The target is an SH3 domain from human peripheral-type benzodiazepine receptor-associated protein 1. Its site combines a patch of aromatic, proline and methionine side chains with a neighbouring strand and tail at the domain's C-terminal end.

Target sequence: LPVRIFVALFDYDPVSMSPNPDAGEEELPFREGQILKVFGDKDADGFYQGEGGGRTGYIPCNMVAEVAV

The binder is an antibody Fv, starting from: VH: EVQLVQSGAEVKKPGASVKVSCKASGYTITDDLIHWVRQAPGQGLEWIGGILTIFGATKYRQKFQGRVTMTADTSTSTVYMELSSLRSEDTAVYYCARAARYEGGTLPWGGFDVWGQGTLVTVSS VL: DVQVTQSPSSLSASVGDRVTITCRSSQSVSNILGYNFLSWYLHKPGKAPQLLIYEVSNRASGVPDRFSGSGSGTDFTLTISSLQPEDFATYYCMQNELPSATFGQGTKVEIK

Structure prediction before any mutation:
Amino acid sequence: LPVRIFVALFDYDPVSMSPNPDAGEEELPFREGQILKVFGDKDADGFYQGEGGGRTGYIPCNMVAEVAV
Amino acid sequence: EVQLVQSGAEVKKPGASVKVSCKASGYTITDDLIHWVRQAPGQGLEWIGGILTIFGATKYRQKFQGRVTMTADTSTSTVYMELSSLRSEDTAVYYCARAARYEGGTLPWGGFDVWGQGTLVTVSS
Amino acid sequence: DVQVTQSPSSLSASVGDRVTITCRSSQSVSNILGYNFLSWYLHKPGKAPQLLIYEVSNRASGVPDRFSGSGSGTDFTLTISSLQPEDFATYYCMQNELPSATFGQGTKVEIK
């Protein structure tokens, strides 16, 4: 899958902020301004798969924006 | 008809707090980016901050950091902005506004396409 | 941080005139997205602001063809090709820094 570069628009702590019960194990935490590597396209639920800070996880699409090249 | 309906005008003394509500009508707030913008008498529009409602994630203009709190109650489709330690220069009309959502594009959020009717907050000694 | 300056601050015009308003944004290293998306709003006293133009040049739904936007880099223009009676208002540009936003100081368009 192609690697895409995104930037976080907000701080995200899935444990405290996500409505999903498994968020702490599956969703990637990040800080505003952090550069994230995204793999492929978002899924039907609106999540990307990606990597940041040496961790991988799901990224909510509305929390991030792709960097223009 | 999609609308944002704000709470009524407030008169406050310096040092007090005000909490303005912004309720969706004609649709349900779930994962919107709601902004707050004010206009003081004789002045232009000033962005205060915004909240991504599904996560409660916020970003505030630096000058309001520490004095403003934005919250969302998705069960009632309502967003709130609370401004504390009020001063006379906080007298303004306060608007909530929804960022447009761009499906299929590279940007998730766009211009402010739906605005509330405004709430006058007067801070007088 | 980002500063957005409009020119002129006010102008007087007659119905039918071509009106041009400019908006210059300061460049900020915090604009990591690499986009210059800028929007234009119309604001009349006692009413909420109305989106006219988004992403520099796209008209919002229901906005008449006489409104157009252009620009790139740090310099942007709103043009009203033939001013109508309902167009006398204050106009604002807004630079979107996602999620933050910065408005210009406004341009008041008055009847000559």
């Amino acid at each position: 899958l192609p690697v895409r570069i995104f930037v976080a628009l907000f701080d995200y702590d899935p444990v405290s902020m996500s409505p999903n019960p498994d968020a702490g194990e599956e969703e990637l935490p990040f800080r505003e301004g952090q550069i994230l590597k995204v793999f492929g396209d978002k899924d039907a639920d609106g999540f990307y798969q990606g990597e940041g800070g040496g961790r991988t996880g799901y990224i909510p699409c509305n929390m991030v924006a792709e960097v223009a090249v | 008809e999609v609308q944002l309906v704000q709470s009524g005008a407030e008169v406050k003394k310096p040092g007090a707090s005000v909490k303005v509500s912004c309720k969706a009508s004609g649709y349900t707030i779930t994962d919107d980016l709601i902004h707050w913008v004010r206009q003081a008498p004789g002045q232009g529009l000033e962005w205060i901050g915004g909240i991504l409602t599904i996560f409660g994630a916020t970003k505030y203009r630096q000058k309001f950091q520490g004095r403003v709190t934005m919250t969302a109650d998705t069960s009632t489709s309502t967003v709130y902005m609370e401004l504390s330690s009020l001063r006379s220069e906080d007298t303004a009309v306060y608007y909530c506004a929804r960022a447009a959502r761009y499906e299929g594009g590279t940007l998730p959020w766009g211009g402010f396409d739906v605005w509330g009717q405004g709430t006058l907050v007067t801070v007088s000694s | 941080d980002v500063q957005v300056t409009q020119s002129p601050s006010s102008l007087s015009a007659s119905v039918g005139d071509r009106v041009t308003i400019t908006c210059r944004s300061s460049q900020s290293v915090s604009n990591i997205l690499g986009y210059n998306f800028l929007s234009w709003y119309l604001h009349k006293p006692g009413k909420a602001p109305q989106l006219l133009i988004y992403e520099v040049s796209n008209r919002a739904s229901g906005v008449p063809d006489r409104f157009s936007g252009s620009g790139s880099g740090t310099d942007f223009t709103l043009t009203i090709s033939s001013l109508q009676p309902e167009d006398f208002a204050t106009y604002y540009c807004m630079q979107n820094e996602l999620p933050s936003a910065t408005f210009g100081q406004g341009t008041k368009v008055e009847i000559k």

Binder residues are marked HC or LC for the heavy or light chain, and unmarked residues belong to the target. Numbering runs sequentially along each chain. All structures and outcomes here are predicted rather than measured, so real binding may differ. Each design edits the template, meaning the best design so far.

## Design 1: LC 32, 37 and 99

What happens when LC Ile32 to Leu, LC Phe37 to Leu and LC Pro99 to Val come together? The design outperforms the start in silico and becomes the template. LC Leu32 gives up Val7 and Ile35, LC Val99 keeps Phe10 but not Leu9, and LC 37 has no lasting contact either way. Meanwhile, HC Trp109 and LC Leu98 pick up Leu9, and LC Leu33 reaches Val67. This redistributed hydrophobic packing may help, but no single edit can take the credit.

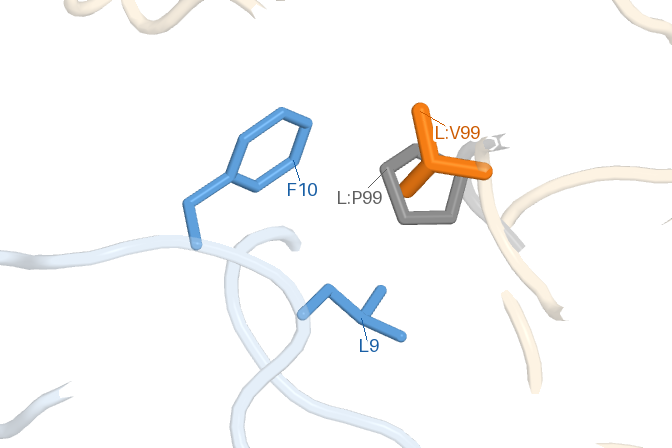
LC Pro99 to Val beside Leu9 and Phe10, with the old side chain gray, the new one orange and target residues blue. The close-ups each come from a single predicted structure, whose polar contacts are dashed; the discussion ignores those that don't recur across predictions.

## Design 2: HC 100

How does HC Ala100 to Leu, in CDR-H3, fare? It outperforms the template in silico and is carried forward. Neither side chain holds a contact with the target, and HC Trp109 loses Leu9, so the contacts do not explain the gain.

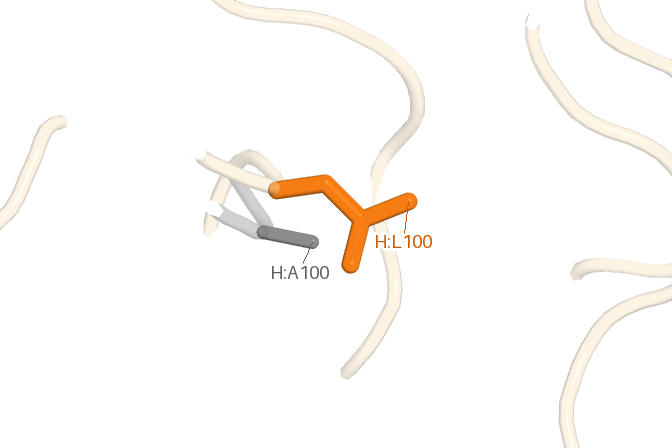
HC Ala100 to Leu, with no target residue close enough to draw.

## Design 3: HC 52 and 106, LC 98

What about HC Leu52 to Ile, HC Thr106 to Phe and LC Leu98 to Val? The combination underperforms in silico and is dropped. HC Ile52 keeps Phe10 and Met63 but loses Asn62, while the other edited positions retain Glu66 and Leu9. CDR-L1 also loses packing against Glu66 and Val67. Either loss could matter.

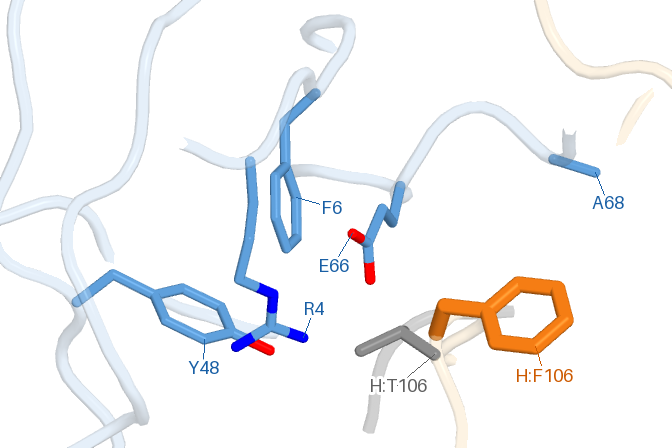
HC Thr106 to Phe among Arg4, Phe6, Tyr48, Glu66 and Ala68.

## Design 4: LC 35

What does LC Tyr35 to Lys do in CDR-L1? In silico it underperforms by a wide margin. The tyrosine hydrogen-bonds to the Glu66 backbone and lies against Glu66 and Ala68, whereas lysine finds no stable partner and the binder shifts. A flexible, charged chain probably cannot replace a ring that both packs and positions a hydroxyl.

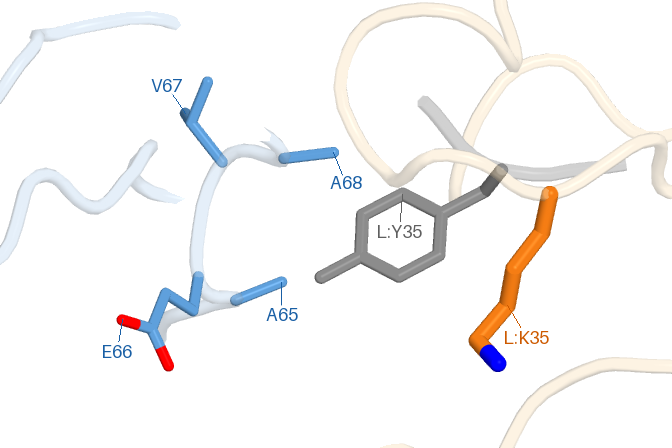
LC Tyr35 to Lys alongside Ala65, Glu66, Val67 and Ala68.

## Design 5: HC 108

Does HC Pro108 to Tyr help or hurt? It performs about the same in silico, so the template stays. The proline's contact with Ala65 disappears, as does the hold of LC Leu33 on the target. New interactions may compensate, including a salt bridge from HC Glu103 to Lys42.

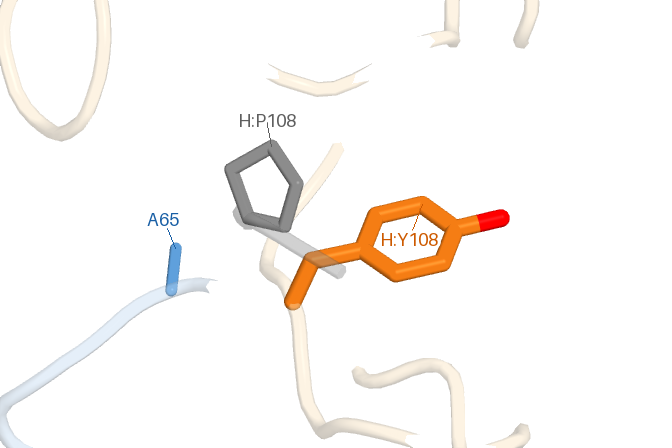
HC Pro108 to Tyr near Ala65.

## Design 6: HC 57 and 106, LC 34

How do HC Ala57 to Val, HC Thr106 to Asn and LC Gly34 to Met combine? They underperform in silico. LC Met34 covers Val67, Ala68 and Val69, a tail the glycine only grazes. However, HC Val57 loses Met63, HC Asn106 loses the backbone hydrogen bond to Glu66, and in the shifted pose HC Phe55 leaves Met17 and Pro19. Extra packing at the tail apparently does not repay these losses.

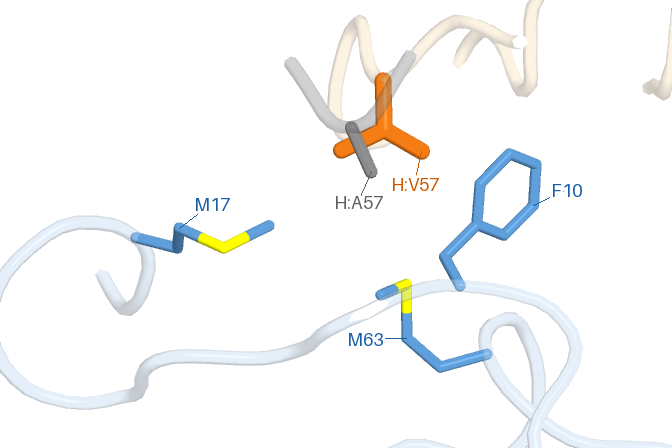
HC Ala57 to Val beside Phe10, Met17 and Met63.

## Design 7: LC 33

What follows from LC Leu33 to Val? The design underperforms the template in silico. The backbone hydrogen bond with Ala68 survives, but packing against Val7 and Val67 does not. Valine is one carbon shorter and likely lacks the reach to span that hydrophobic pair.

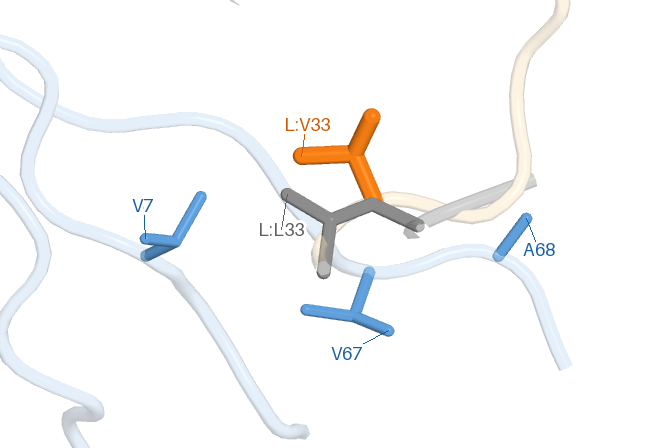
LC Leu33 to Val with Val7, Val67 and Ala68.

## Design 8: HC 55

How does HC Phe55 to Tyr, in CDR-H2, compare? Tyrosine outperforms phenylalanine in silico and joins the template. Both rings nestle among Tyr12, Met17, Ser18, Pro19, Pro60 and Met63. The hydroxyl may suit the pocket's polar rim, but no new hydrogen bond appears to account for the gain.

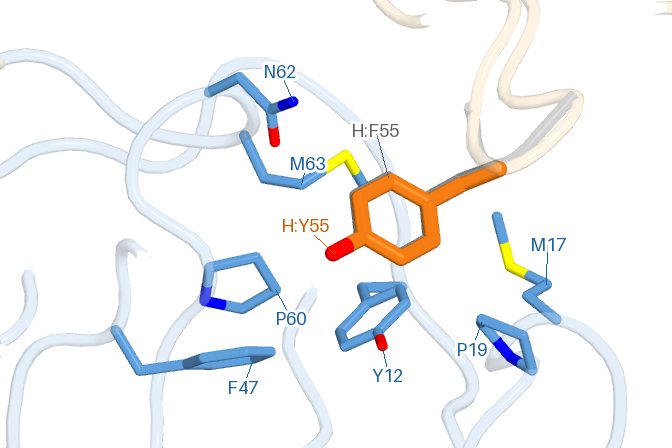
HC Phe55 to Tyr amid Tyr12, Met17, Pro19, Pro60 and Met63.

## Design 9: LC 99

What does LC Val99 to His bring to CDR-L3? It underperforms in silico. In the current template, valine touches both Leu9 and Phe10. Histidine keeps Phe10 and hydrogen-bonds to Glu32 but loses Leu9, while HC Lys59 stops packing against Glu32 and HC Ala57 leaves Met63. The new polar bond seems worth less than the packing surrendered.

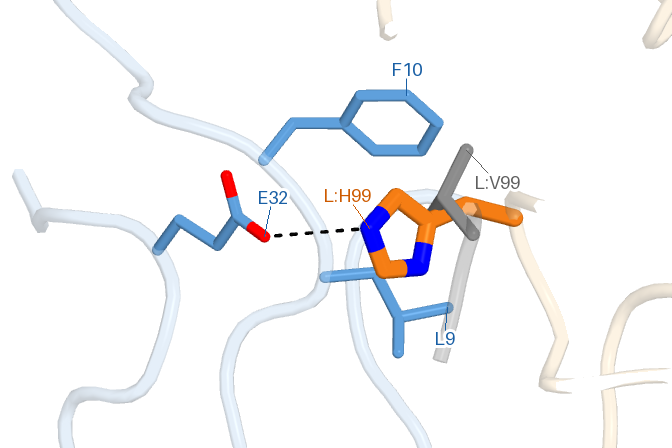
LC Val99 to His beside Leu9, Phe10 and Glu32.

## Design 10: HC 55

Where does HC Tyr55 to Met lead? In silico, methionine underperforms. It keeps Tyr12 and Met63 but lets go of Met17, Ser18, Pro19 and Pro60. Since phenylalanine and tyrosine both reach all of these, the pocket probably prefers a broad aromatic face, which stacks well against prolines.

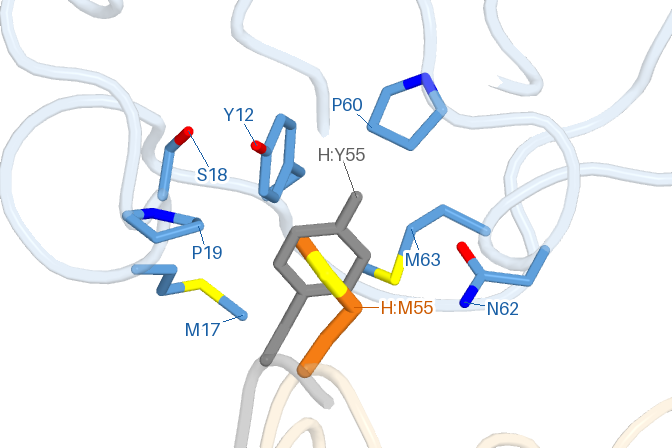
HC Tyr55 to Met amid Tyr12, Met17, Ser18, Pro19, Pro60 and Met63.

## Design 11: HC 102

What is the effect of HC Tyr102 to Asp? The design outperforms the template in silico and replaces it. Neither residue engages the target steadily, but neighbouring HC Arg101 now hydrogen-bonds to the Val64 backbone, and LC Leu33 gains a backbone bond with Val69. The benefit may be indirect, through how CDR-H3 settles.

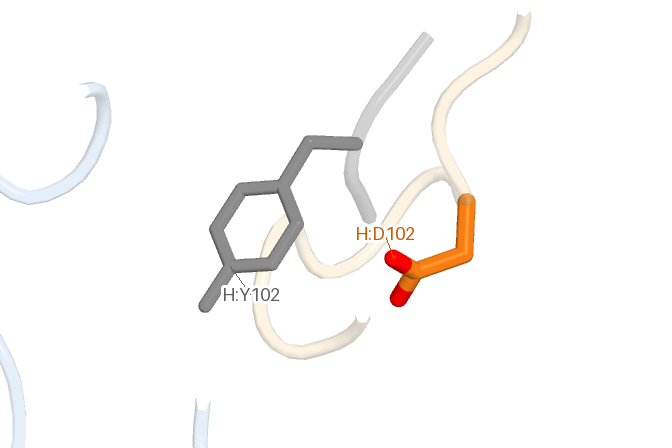
HC Tyr102 to Asp, with the old binder overlaid on the new pose and no target residue near enough to draw.

## Design 12: HC 58 and 59, LC 35

What comes of HC Thr58 to Phe, HC Lys59 to Asn and LC Tyr35 to Trp? Together they underperform severely in silico, and the binder cannot be placed reliably. In the template, HC Thr58 just brushes Phe10, HC Lys59 forms a salt bridge with Glu32, and LC Tyr35 bonds to the backbone of Glu66 and Val67. Removing the charge or the hydroxyl could be responsible, as could the added bulk.

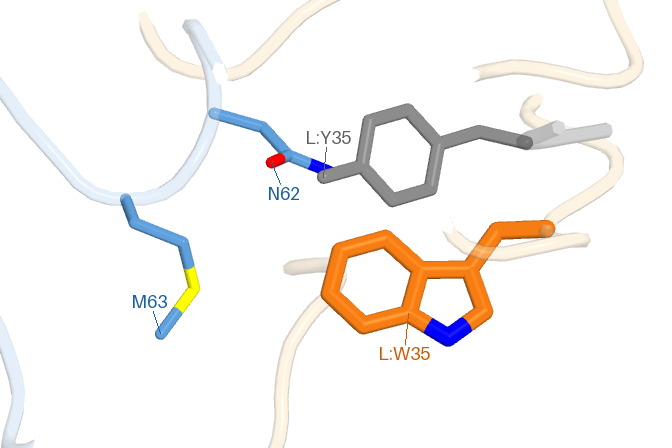
LC Tyr35 to Trp with Asn62 and Met63, the old binder overlaid on the new pose.

## Design 13: HC 109, LC 32 and 34

How do HC Trp109 to Leu, LC Leu32 to Phe and LC Gly34 to Phe fare? This design greatly underperforms in silico. LC Phe32 reaches Ile35 and LC Phe34 covers Val67 through Val69, where their predecessors hardly meet the target. But HC Leu109 trades Asn62 for Leu9, and CDR-H3 loses its hydrogen bonds to Lys42, Val64 and Glu66, which may outweigh the added packing.

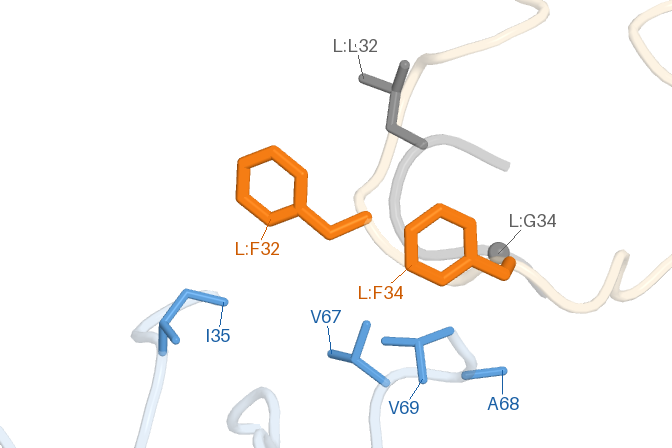
LC Gly34 to Phe and LC Leu32 to Phe near Ile35, Val67, Ala68 and Val69.

## Design 14: HC 101

What about HC Arg101 to Val? Valine underperforms heavily in silico. Its side chain cannot donate arginine's hydrogen bond to the Val64 backbone. The binder moves, and the bonds from HC Gly104 to Lys42 and HC Thr106 to Glu66 also go, suggesting that arginine helps anchor the whole loop.

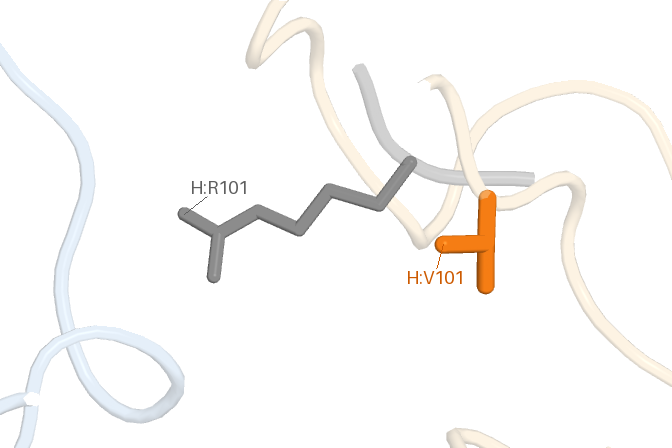
HC Arg101 to Val, with the old binder overlaid on the new pose and no target residue within drawing range.

## Design 15: HC 55, 57 and 101

What results from HC Tyr55 to Leu, HC Ala57 to Leu and HC Arg101 to Thr? The set underperforms by far in silico, with no trustworthy pose to inspect. It removes the pocket's ring and the arginine that bonds to Val64, and adds bulk beside Phe10 and Met63. Designs 10 and 14 make both removals plausible causes.

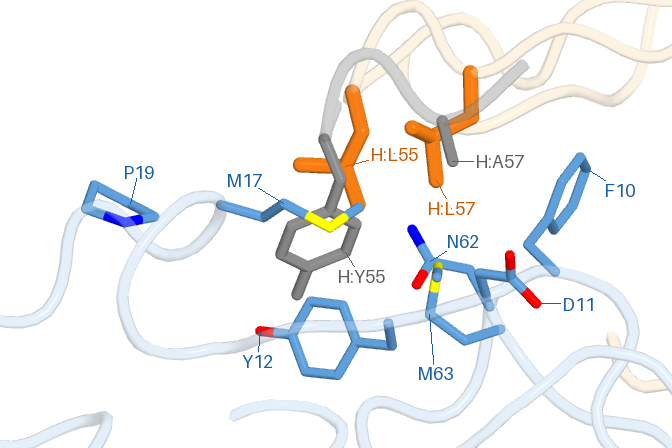
HC Tyr55 to Leu and HC Ala57 to Leu near Phe10, Tyr12, Met17, Pro19 and Met63.

## Design 16: LC 99

How does LC Val99 to Phe compare? In silico it underperforms sharply. The ring keeps Leu9 and meets Ala8 and Glu32 but loses Phe10, while the binder shifts and CDR-H3 sheds hydrogen bonds. Taken with histidine's result, this suggests too little room for a large side chain.

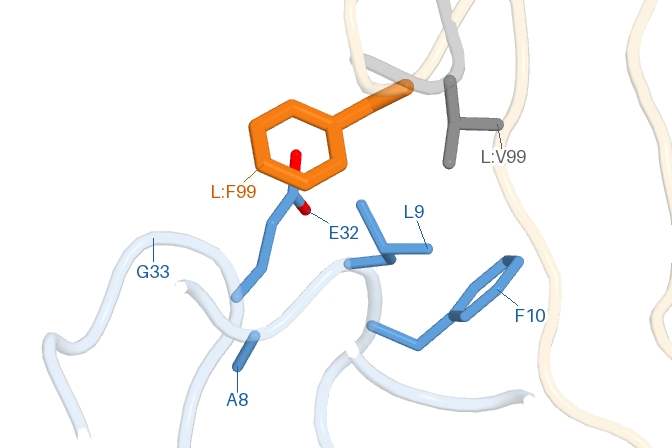
LC Val99 to Phe beside Ala8, Leu9, Phe10 and Glu32.

## Design 17: HC 57, 101 and 104

What happens with HC Ala57 to Ile, HC Arg101 to Gln and HC Gly104 to Glu? They underperform drastically in silico, leaving the pose uncertain. The original residues respectively rest on Phe10 and Met63, bond to Val64, and bond through the backbone to Lys42. Crowding, a lost anchor or the loss of glycine's flexibility might each contribute.

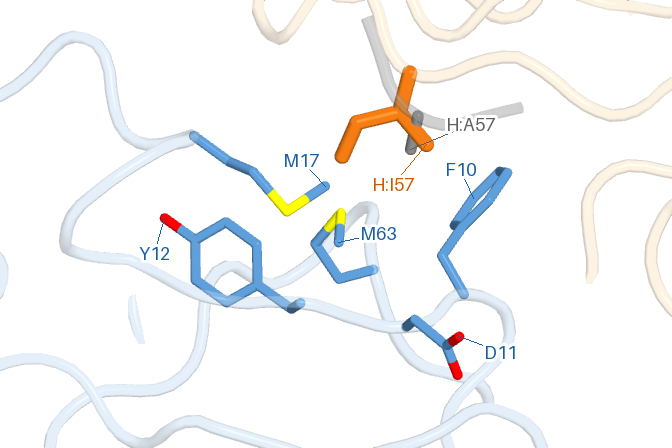
HC Ala57 to Ile near Phe10, Asp11, Tyr12, Met17 and Met63.

## Design 18: HC 109

What does HC Trp109 to Leu do alone? It underperforms in silico, though less than design 13. Tryptophan lies against Asn62, whereas leucine has no lasting contact, and CDR-H3 again loses its bonds to Lys42, Val64 and Glu66. The large ring may brace the loop.

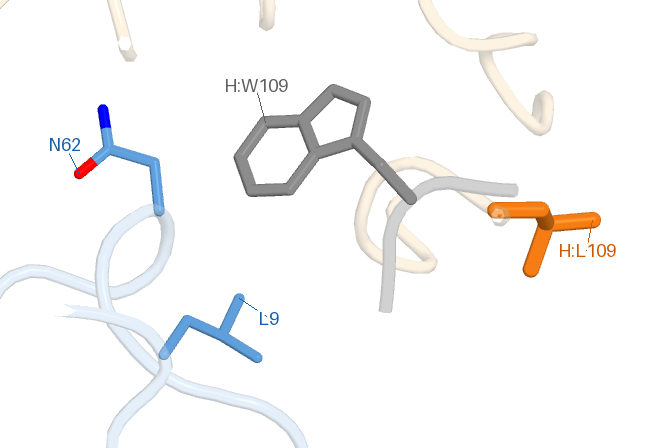
HC Trp109 to Leu with Leu9 and Asn62.

## What the target wants

The best overall is design 11, which far outperforms the start in silico. It carries HC Phe55 to Tyr, HC Ala100 to Leu, HC Tyr102 to Asp, LC Ile32 to Leu, LC Phe37 to Leu and LC Pro99 to Val.

Its sequence: VH: EVQLVQSGAEVKKPGASVKVSCKASGYTITDDLIHWVRQAPGQGLEWIGGILTIYGATKYRQKFQGRVTMTADTSTSTVYMELSSLRSEDTAVYYCARALRDEGGTLPWGGFDVWGQGTLVTVSS VL: DVQVTQSPSSLSASVGDRVTITCRSSQSVSNLLGYNLLSWYLHKPGKAPQLLIYEVSNRASGVPDRFSGSGSGTDFTLTISSLQPEDFATYYCMQNELVSATFGQGTKVEIK

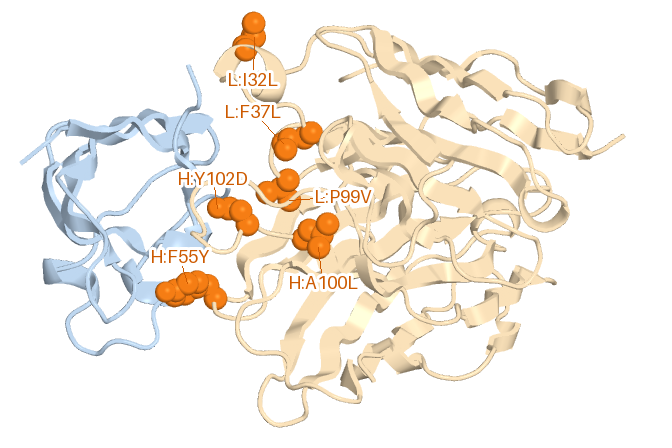
The final complex, with the target pale blue, the binder pale orange and side chains that differ from the start as orange spheres.

The predictions favor an aromatic ring at HC 55, preferably tyrosine, in the pocket around Tyr12 and Pro60, and a compact hydrophobic residue at LC 99 against Leu9 and Phe10. Along Val64 to Val69, they favor hydrogen bonds to the target's backbone, with arginine at HC 101, tyrosine at LC 35, and leucine at LC 33 also spanning Val7 and Val67. Tryptophan is preferred at HC 109 against Asn62, as are HC Leu100 and HC Asp102, despite their lack of steady contact.

HC Leu52, a small HC Ala57, positively charged HC Lys59, HC Gly104 and HC Thr106 look worth keeping, though they are only tested in combinations. The predictions disfavor shrinking the anchoring side chains, putting a bulky ring at LC 99, and adding packing at the tail at the expense of CDR-H3's hydrogen bonds.